A nanobody against a ribosomal subunit interface protein

An exposed strand beside a helix poses a mixed chemical problem: a binder must satisfy backbone hydrogen-bonding groups, cover greasy side chains and accommodate nearby charges. The site here belonged to a ribosomal subunit interface protein from Magnetovibrio, possibly one domain of it. All structures and outcomes below were computed, and none was measured.

Target sequence: MQVPVQVSFHGCDHSDAIQSLILDRIDKIEAKYGRFTHCRVVVELPHKSPTQGKLFHINIDMGVPGSGDIVHHDRGQNPAHEDVHVALRDAFGAVENQLDKVLTKRRDEQRKAVS

Starting nanobody: QVQLVESGGGLVRTGGSLRLSCAASGSTSDILFTKWYRQAPGLQREWIATISGRGTVFYASSVEGRFTGSRENEETVYLYLNNLEPEDTAVYYCEVLDKRTKARYWGQGTQVTVSS

Backbone model:
């Protein structure tokens, strides 16, 4: 049975290309880091700011077996995030960096237990 | 060629629940996405959910938390409609996107009517 992965679009339209991109990134993470207990992605285009362009905010919550949740919430004002592809790349990149740290720590602990 | 049949629609009271099915037949092994849309009278067709071949589910904000999608197998997906409101009254359609050809196939739709 597939672990639930949910993606939501708030304030913006979906597209097949964006959905495929998100699926591909989740598939790559799962292949490299193993299965999650859950994964939720929110792609948000908040109400237009009078002083800024439309900036995408990407929120990712991911449950890692045997560890706490990995959480990424966009709060910044990065102008490059007017492009949803850039926003998604950055958000998934941040999640992958957190996963790398978790896996490195777990691997080191297993080596100590064996030695 | 893929052929799609939606089922499970009907008349339900406000607050009620329904389970819709989308059954695909034909050459189904390359399905990339199965999508749910709905169309209320006088409105444009609205995307509401997408279910990938692996069972990842994408939701529109309008249905998040109330509707749940799932994939049974390569051929069949479900859409669970909970806490229905009269505004959910529409014909519900599924669409399949073939991974290899990018061809799109549509079903005939199933009517959901929510009474107040």
């Amino acid at each position: 049975m597939q672990v639930p992965v949910q993606v939501s679009f708030h304030g913006c339209d979906h597209s097949d290309a964006i959905q495929s991109l998100i699926l591909d990134r989740i598939d790559k993470i799962e292949a490299k880091y193993g299965r999650f207990t859950h994964c939720r992605v929110v792609v948000e285009l908040p109400h237009k700011s009078p002083t800024q362009g439309k900036l995408f905010h990407i929120n990712i919550d991911m449950g890692v077996p045997g560890s706490g949740d990995i959480v990424h919430h966009d709060r910044g004002q990065n102008p490059a995030h007017e492009d949803v592809h850039v926003a998604l790349r950055d958000a998934f990149g941040a999640v992958e960096n957190q996963l790398d740290k978790v896996l490195t720590k777990r691997r080191d602990e297993q080596r100590k237990a064996v030695s | 060629q893929v052929q799609l049949v939606e089922s499970g629609g009907g008349l339900v009271r406000t607050g009620g629940s329904l389970r819709l099915s989308c059954a695909a037949s034909g050459s189904t092994s390359d399905i990339l996405f199965t999508k749910w849309y709905r169309q209320a009278p006088g409105l444009q067709r609205e995307w509401i959910a997408t279910i990938s071949g692996r069972g990842t589910v994408f939701y529109a904000s309008s249905v998040e938390g109330r509707f749940t999608g799932s994939r049974e197998n390569e051929e069949t997906v479900y859409l669970y409609l909970n806490n229905l409101e009269p505004e959910d009254t529409a014909v519900y359609y599924c669409e399949v996107l073939d991974k290899r050809t990018k061809a799109r196939y549509w079903g005939q739709g199933t009517q959901v009517t929510v009474s107040s």

Numbering runs sequentially along each chain, without an antibody scheme. The nanobody's CDR2 loop initially paired with the target strand spanning V5 to F9, while CDR1 and CDR2 side chains met the target helix spanning D16 to E30. A script mutated the nanobody, always working from the best design so far, the incumbent.

The first variant changed L to F at position 32 in CDR1, and S to M at 52 and T to M at 56 in CDR2. L32 had grazed target S20, S52 lay against target L23, and T56 against target V5 and L23. It ranked far lower. No reliable pose emerged, perhaps because the larger side chains crowded the helix.

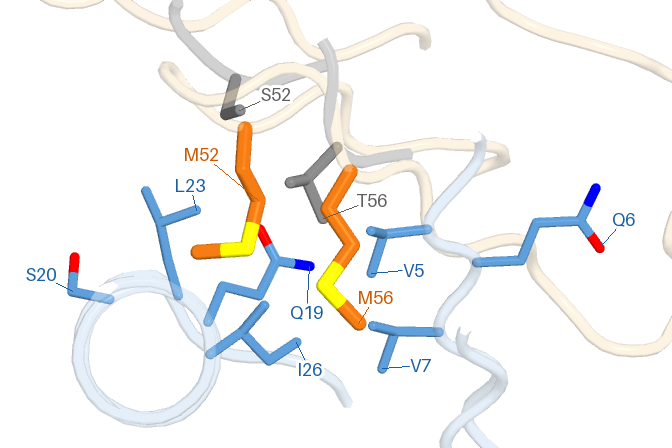
S to M at 52 and T to M at 56 on the earlier pose near target V5 and L23, with old side chains gray, new ones orange and target residues blue. The close-ups each come from a single predicted structure, whose polar contacts are dashed; the description keeps to bonds found in a majority of the models.

Next came G to Y at position 55 and V to R at 57, in CDR2. G55 had skimmed target Q2, and V57 made backbone hydrogen bonds with target V5 and V7. Predicted binding was stronger, and this became the incumbent. R57 kept those bonds, while Y55 rested on target Q2 and V3 and paired its backbone with V5. The longer pairing may have outweighed the loss of binder R54's salt bridges to target D27 and E30.

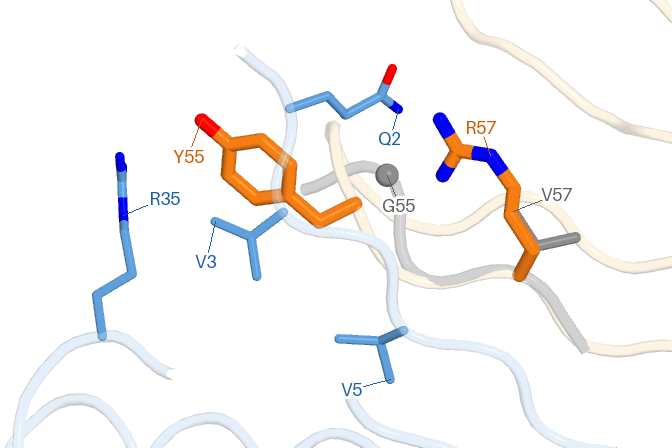
G to Y at 55 and V to R at 57, with target Q2, V3 and V5.

T to L at position 56 was combined with Y to S at 59, also in CDR2. T56 had touched target V5 and L23; Y59 lay on target Q6 and paired with V7 and F9. This was a much poorer predicted binder. S59 kept its pairing but no longer covered Q6, and L56 hydrogen-bonded to Q6 through backbone. Positions 55 and 57 lost their bonds to V5, suggesting that the pairing had frayed.

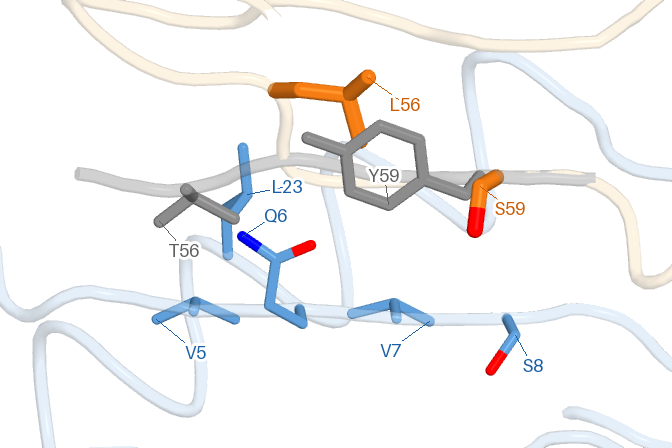
T to L at 56 and Y to S at 59, with target V5, Q6 and L23.

Another variant made Y to W at position 59, over target Q6, and L to F at 97, a CDR3 residue lying against target D16. It ranked higher and became the incumbent. W59 kept the pairing and hydrogen-bonded to Q6, while F97 only brushed D16. Tryptophan's ring can donate a hydrogen bond, making it the likelier contributor, though it was not tested alone.

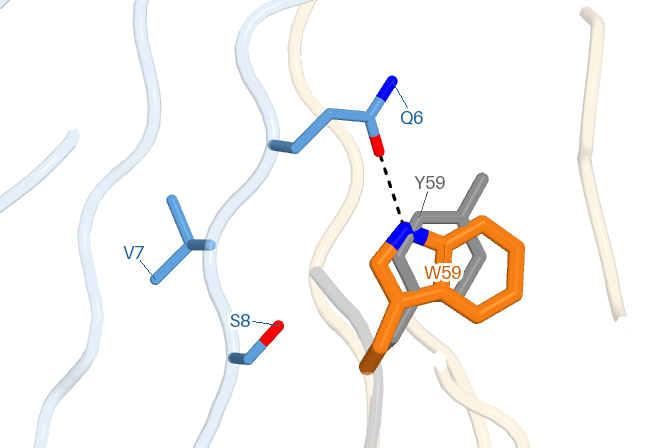
Y to W at 59, with target Q6, V7 and S8.

F to P at position 33 in CDR1 came with T to S at 50 and F to Y at 58 in CDR2. F33 had covered target D16, Q19 and S20, T50 hydrogen-bonded to Q19, and F58 nestled among target V7, F9, Q19 and I22. The model found binding far less likely and could not place the nanobody confidently. Losing a ring over the helix or burying a hydroxyl could each be responsible.

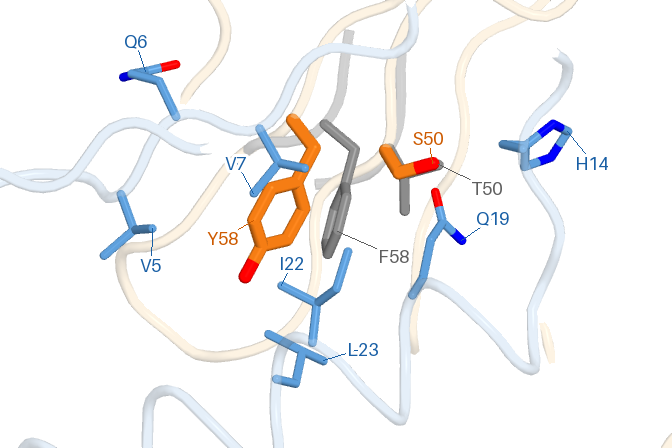
T to S at 50 and F to Y at 58 on the earlier pose, with target V7, Q19 and I22.

S to Y at position 52, which just reached target L23, accompanied Y to L at 55, which touched target Q2 and paired with V5. Predicted binding was much weaker. No dependable pose remained; possibly position 52 had little room for a ring.

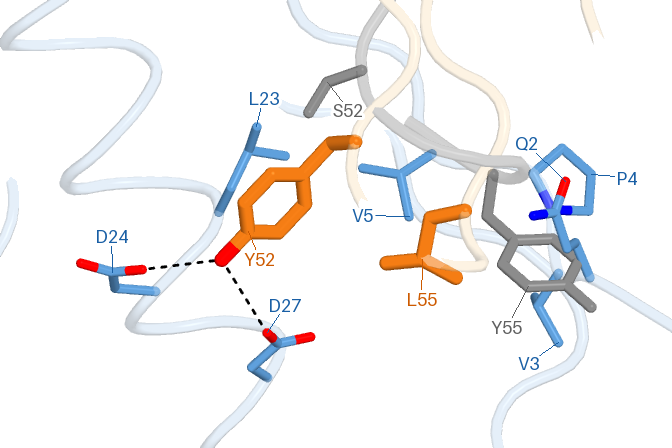
S to Y at 52 and Y to L at 55, with target Q2, V5 and L23.

The next mutations were Y to V at position 55, W to K at 59 and R to K at 104 in CDR3. The old residues had engaged target Q2 and V5, the strand around Q6, and D16 through a salt bridge, respectively. The variant ranked far lower, with no settled pose. Lysine preserved the charge at 104, but the cause could not be singled out.

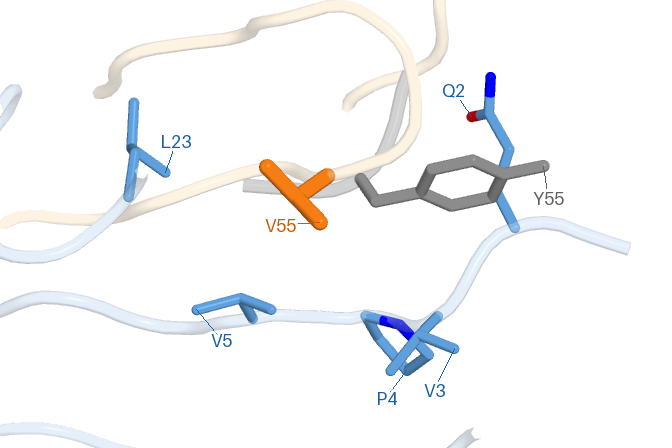
Y to V at 55, with target Q2 and V5.

Y to H at position 55 and T to R at 56 replaced neighbors touching target Q2, V5 and L23. The result was a far poorer predicted binder, without a trustworthy pose. Arginine's charge probably suited the greasy V5 and L23 badly.

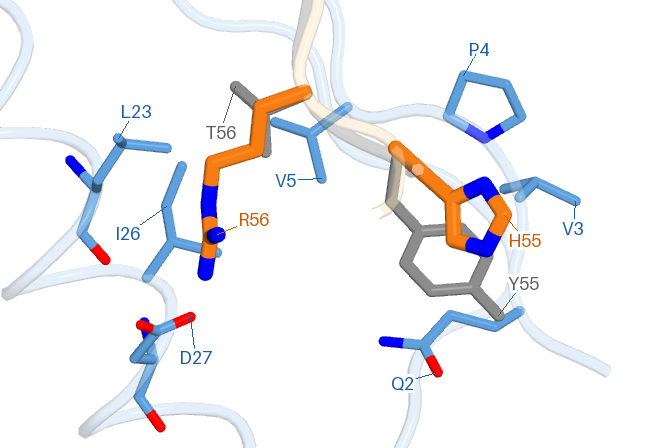
Y to H at 55 and T to R at 56 on the earlier pose, with target Q2, V5 and L23.

L to P at position 32, lightly touching target S20 and L23, was tried with T to S at 56, against target V5 and L23. Binding became much less likely by the model, and the pose was uncertain. Proline may have distorted CDR1, and serine removed a potentially useful methyl group.

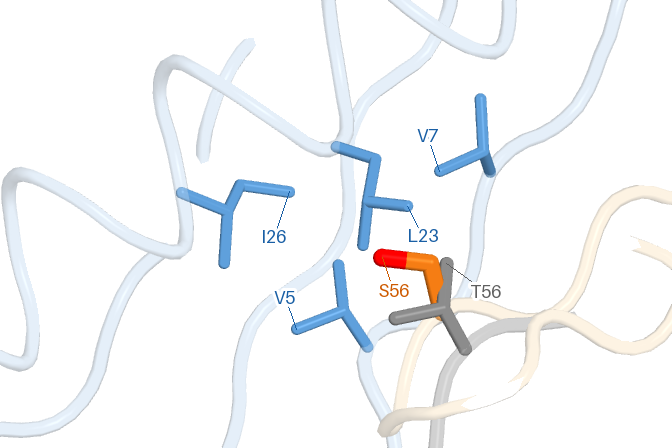
T to S at 56, with target V5 and L23.

F to R at position 33 and F to L at 58 replaced the rings over the target helix at Q19 and beside target V7, F9 and I22. This ranked far lower. No convincing complex formed, suggesting that at least one ring mattered.

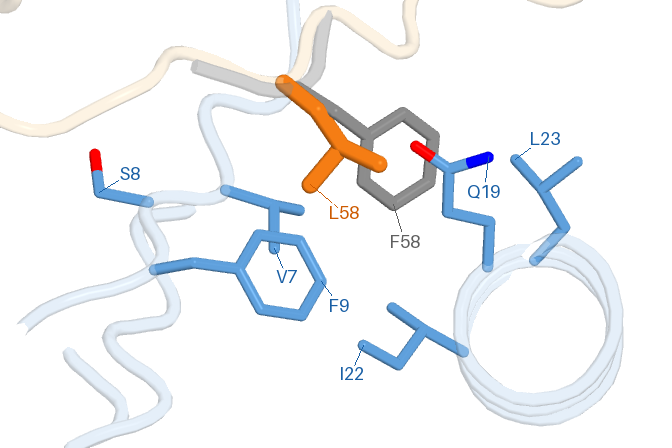
F to L at 58 on the earlier pose, with target V7, F9 and I22.

T to F at position 56, against target V5 and L23, joined R to I at 57, paired with target V5 and V7. Predicted binding was essentially unchanged, and the incumbent stayed. F56 additionally reached target I26 and D27, while I57 kept the pairing and touched Q6. Position 56 apparently had room for hydrophobic bulk, but the extra contacts brought no net gain.

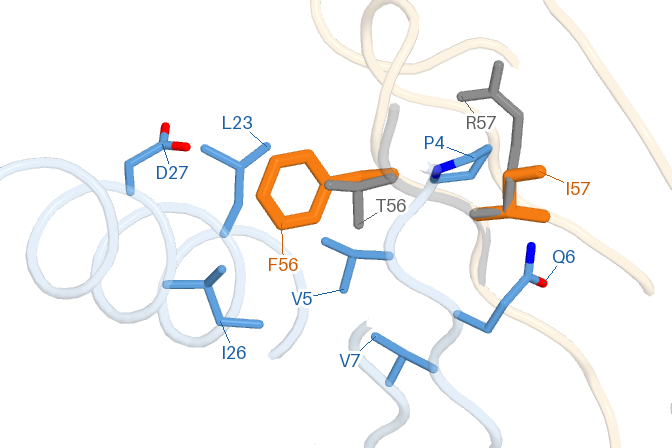
T to F at 56 and R to I at 57, with target Q6, L23 and I26.

Then came F to D at position 33, Y to I at 55 and F to V at 97. F33 had lain on target D16, Q19 and S20, Y55 met target Q2 and V5, and F97 grazed D16. Predicted binding was far weaker, with no reliable pose. An aspartate near target D16 plausibly introduced repulsion.

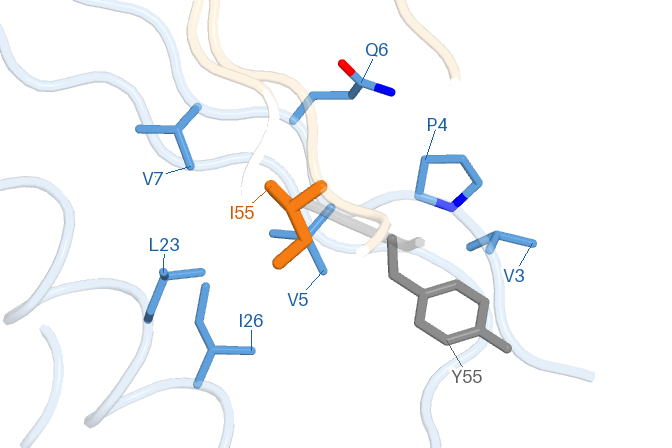
Y to I at 55 on the earlier pose, with target V3, P4 and V5.

Y to G at position 55, R to V at 57 and W to Y at 59 restored starting residues where the incumbent paired with target V5, V7 and F9. The variant ranked much lower. These positions now paired only with V7, and the returning salt bridges from binder R54 to target D27 and E30 apparently could not compensate.

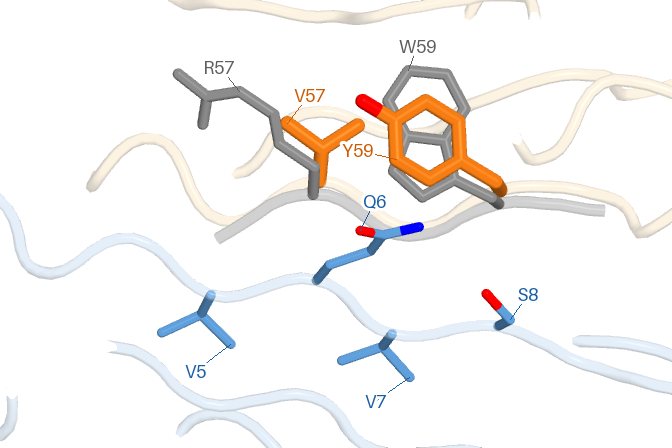
R to V at 57 and W to Y at 59, with target V5, Q6 and V7.

W to Y at position 59 was also tried with R to Y at 104. W59 had hydrogen-bonded to target Q6, and R104 formed a salt bridge with target D16. The model judged binding far less likely. Backbone pairing survived, but both side-chain interactions disappeared, and either loss could explain the drop.

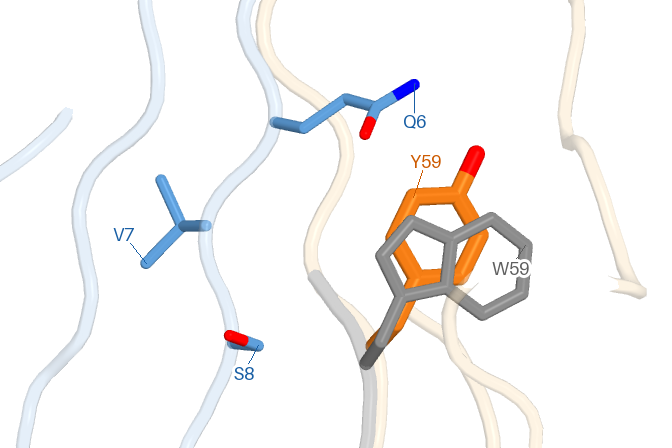
W to Y at 59, with target Q6, V7 and S8.

Y to K at position 55, T to L at 56 and F to L at 97 altered residues touching target Q2 and V5, V5 and L23, and, faintly, D16. This was a better predicted binder and became the incumbent. K55 kept its backbone bond to V5 and formed salt bridges with target D27 and E30. L56 settled against target I22 and L23, R57 gained contact with target P4 and Q6, and L97 still only grazed D16. Complementary charge and packing probably helped. Leucine at 56 had fared badly alongside S59, so its surroundings seemed to matter.

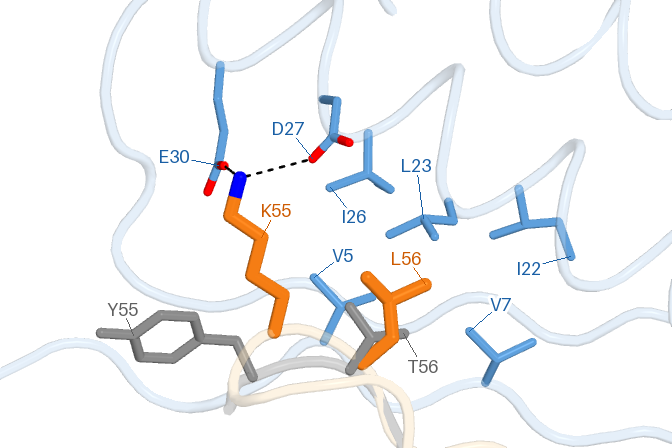
Y to K at 55 and T to L at 56, with target I22, L23, D27 and E30.

L to N at position 56, R to K at 57 and F to D at 58 changed the stretch contacting the target strand and helix residues Q19, I22 and L23. It ranked far lower and had no credible pose. Polar and charged groups likely fitted this hydrophobic groove poorly.

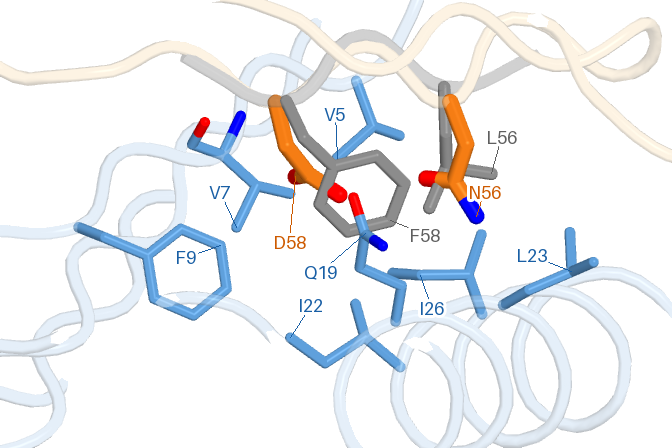
L to N at 56 and F to D at 58 on the earlier pose, with target V7, F9, I22 and L23.

The best design overall carried K55, L56, R57 and W59, with position 97 back to leucine. It ranked far higher than the start, with a confidently predicted interface.

Final nanobody: QVQLVESGGGLVRTGGSLRLSCAASGSTSDILFTKWYRQAPGLQREWIATISGRKLRFWASSVEGRFTGSRENEETVYLYLNNLEPEDTAVYYCEVLDKRTKARYWGQGTQVTVSS

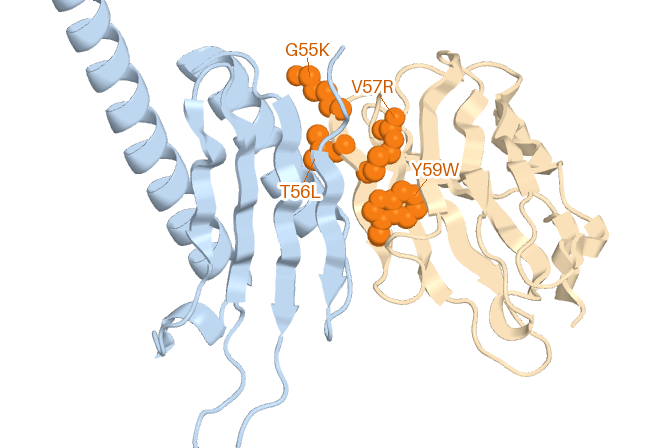
The final complex, target pale blue and binder pale orange, with side chains that differ from the start as orange spheres.

The predictions favored continuous backbone pairing from binder positions 55, 57 and 59 to target V5, V7 and F9, with tryptophan at 59 hydrogen-bonding to target Q6. They favored hydrophobic side chains between strand and helix, leucine at 56 and phenylalanine at 58, and phenylalanine at 33 over the helix. Positive charge suited the target's acids: binder K55 at D27 and E30, and binder K35 and R104 at D16. Binder W47, T50 and E64 also kept their contacts, with target F9, Q19 and R40 among others. Because mutations always came in groups, the cautions are inferences: avoid charged or more polar residues at 56 and 58, bulk at 52, loss of the rings at 33 and 59, and anything that shortens the strand pairing.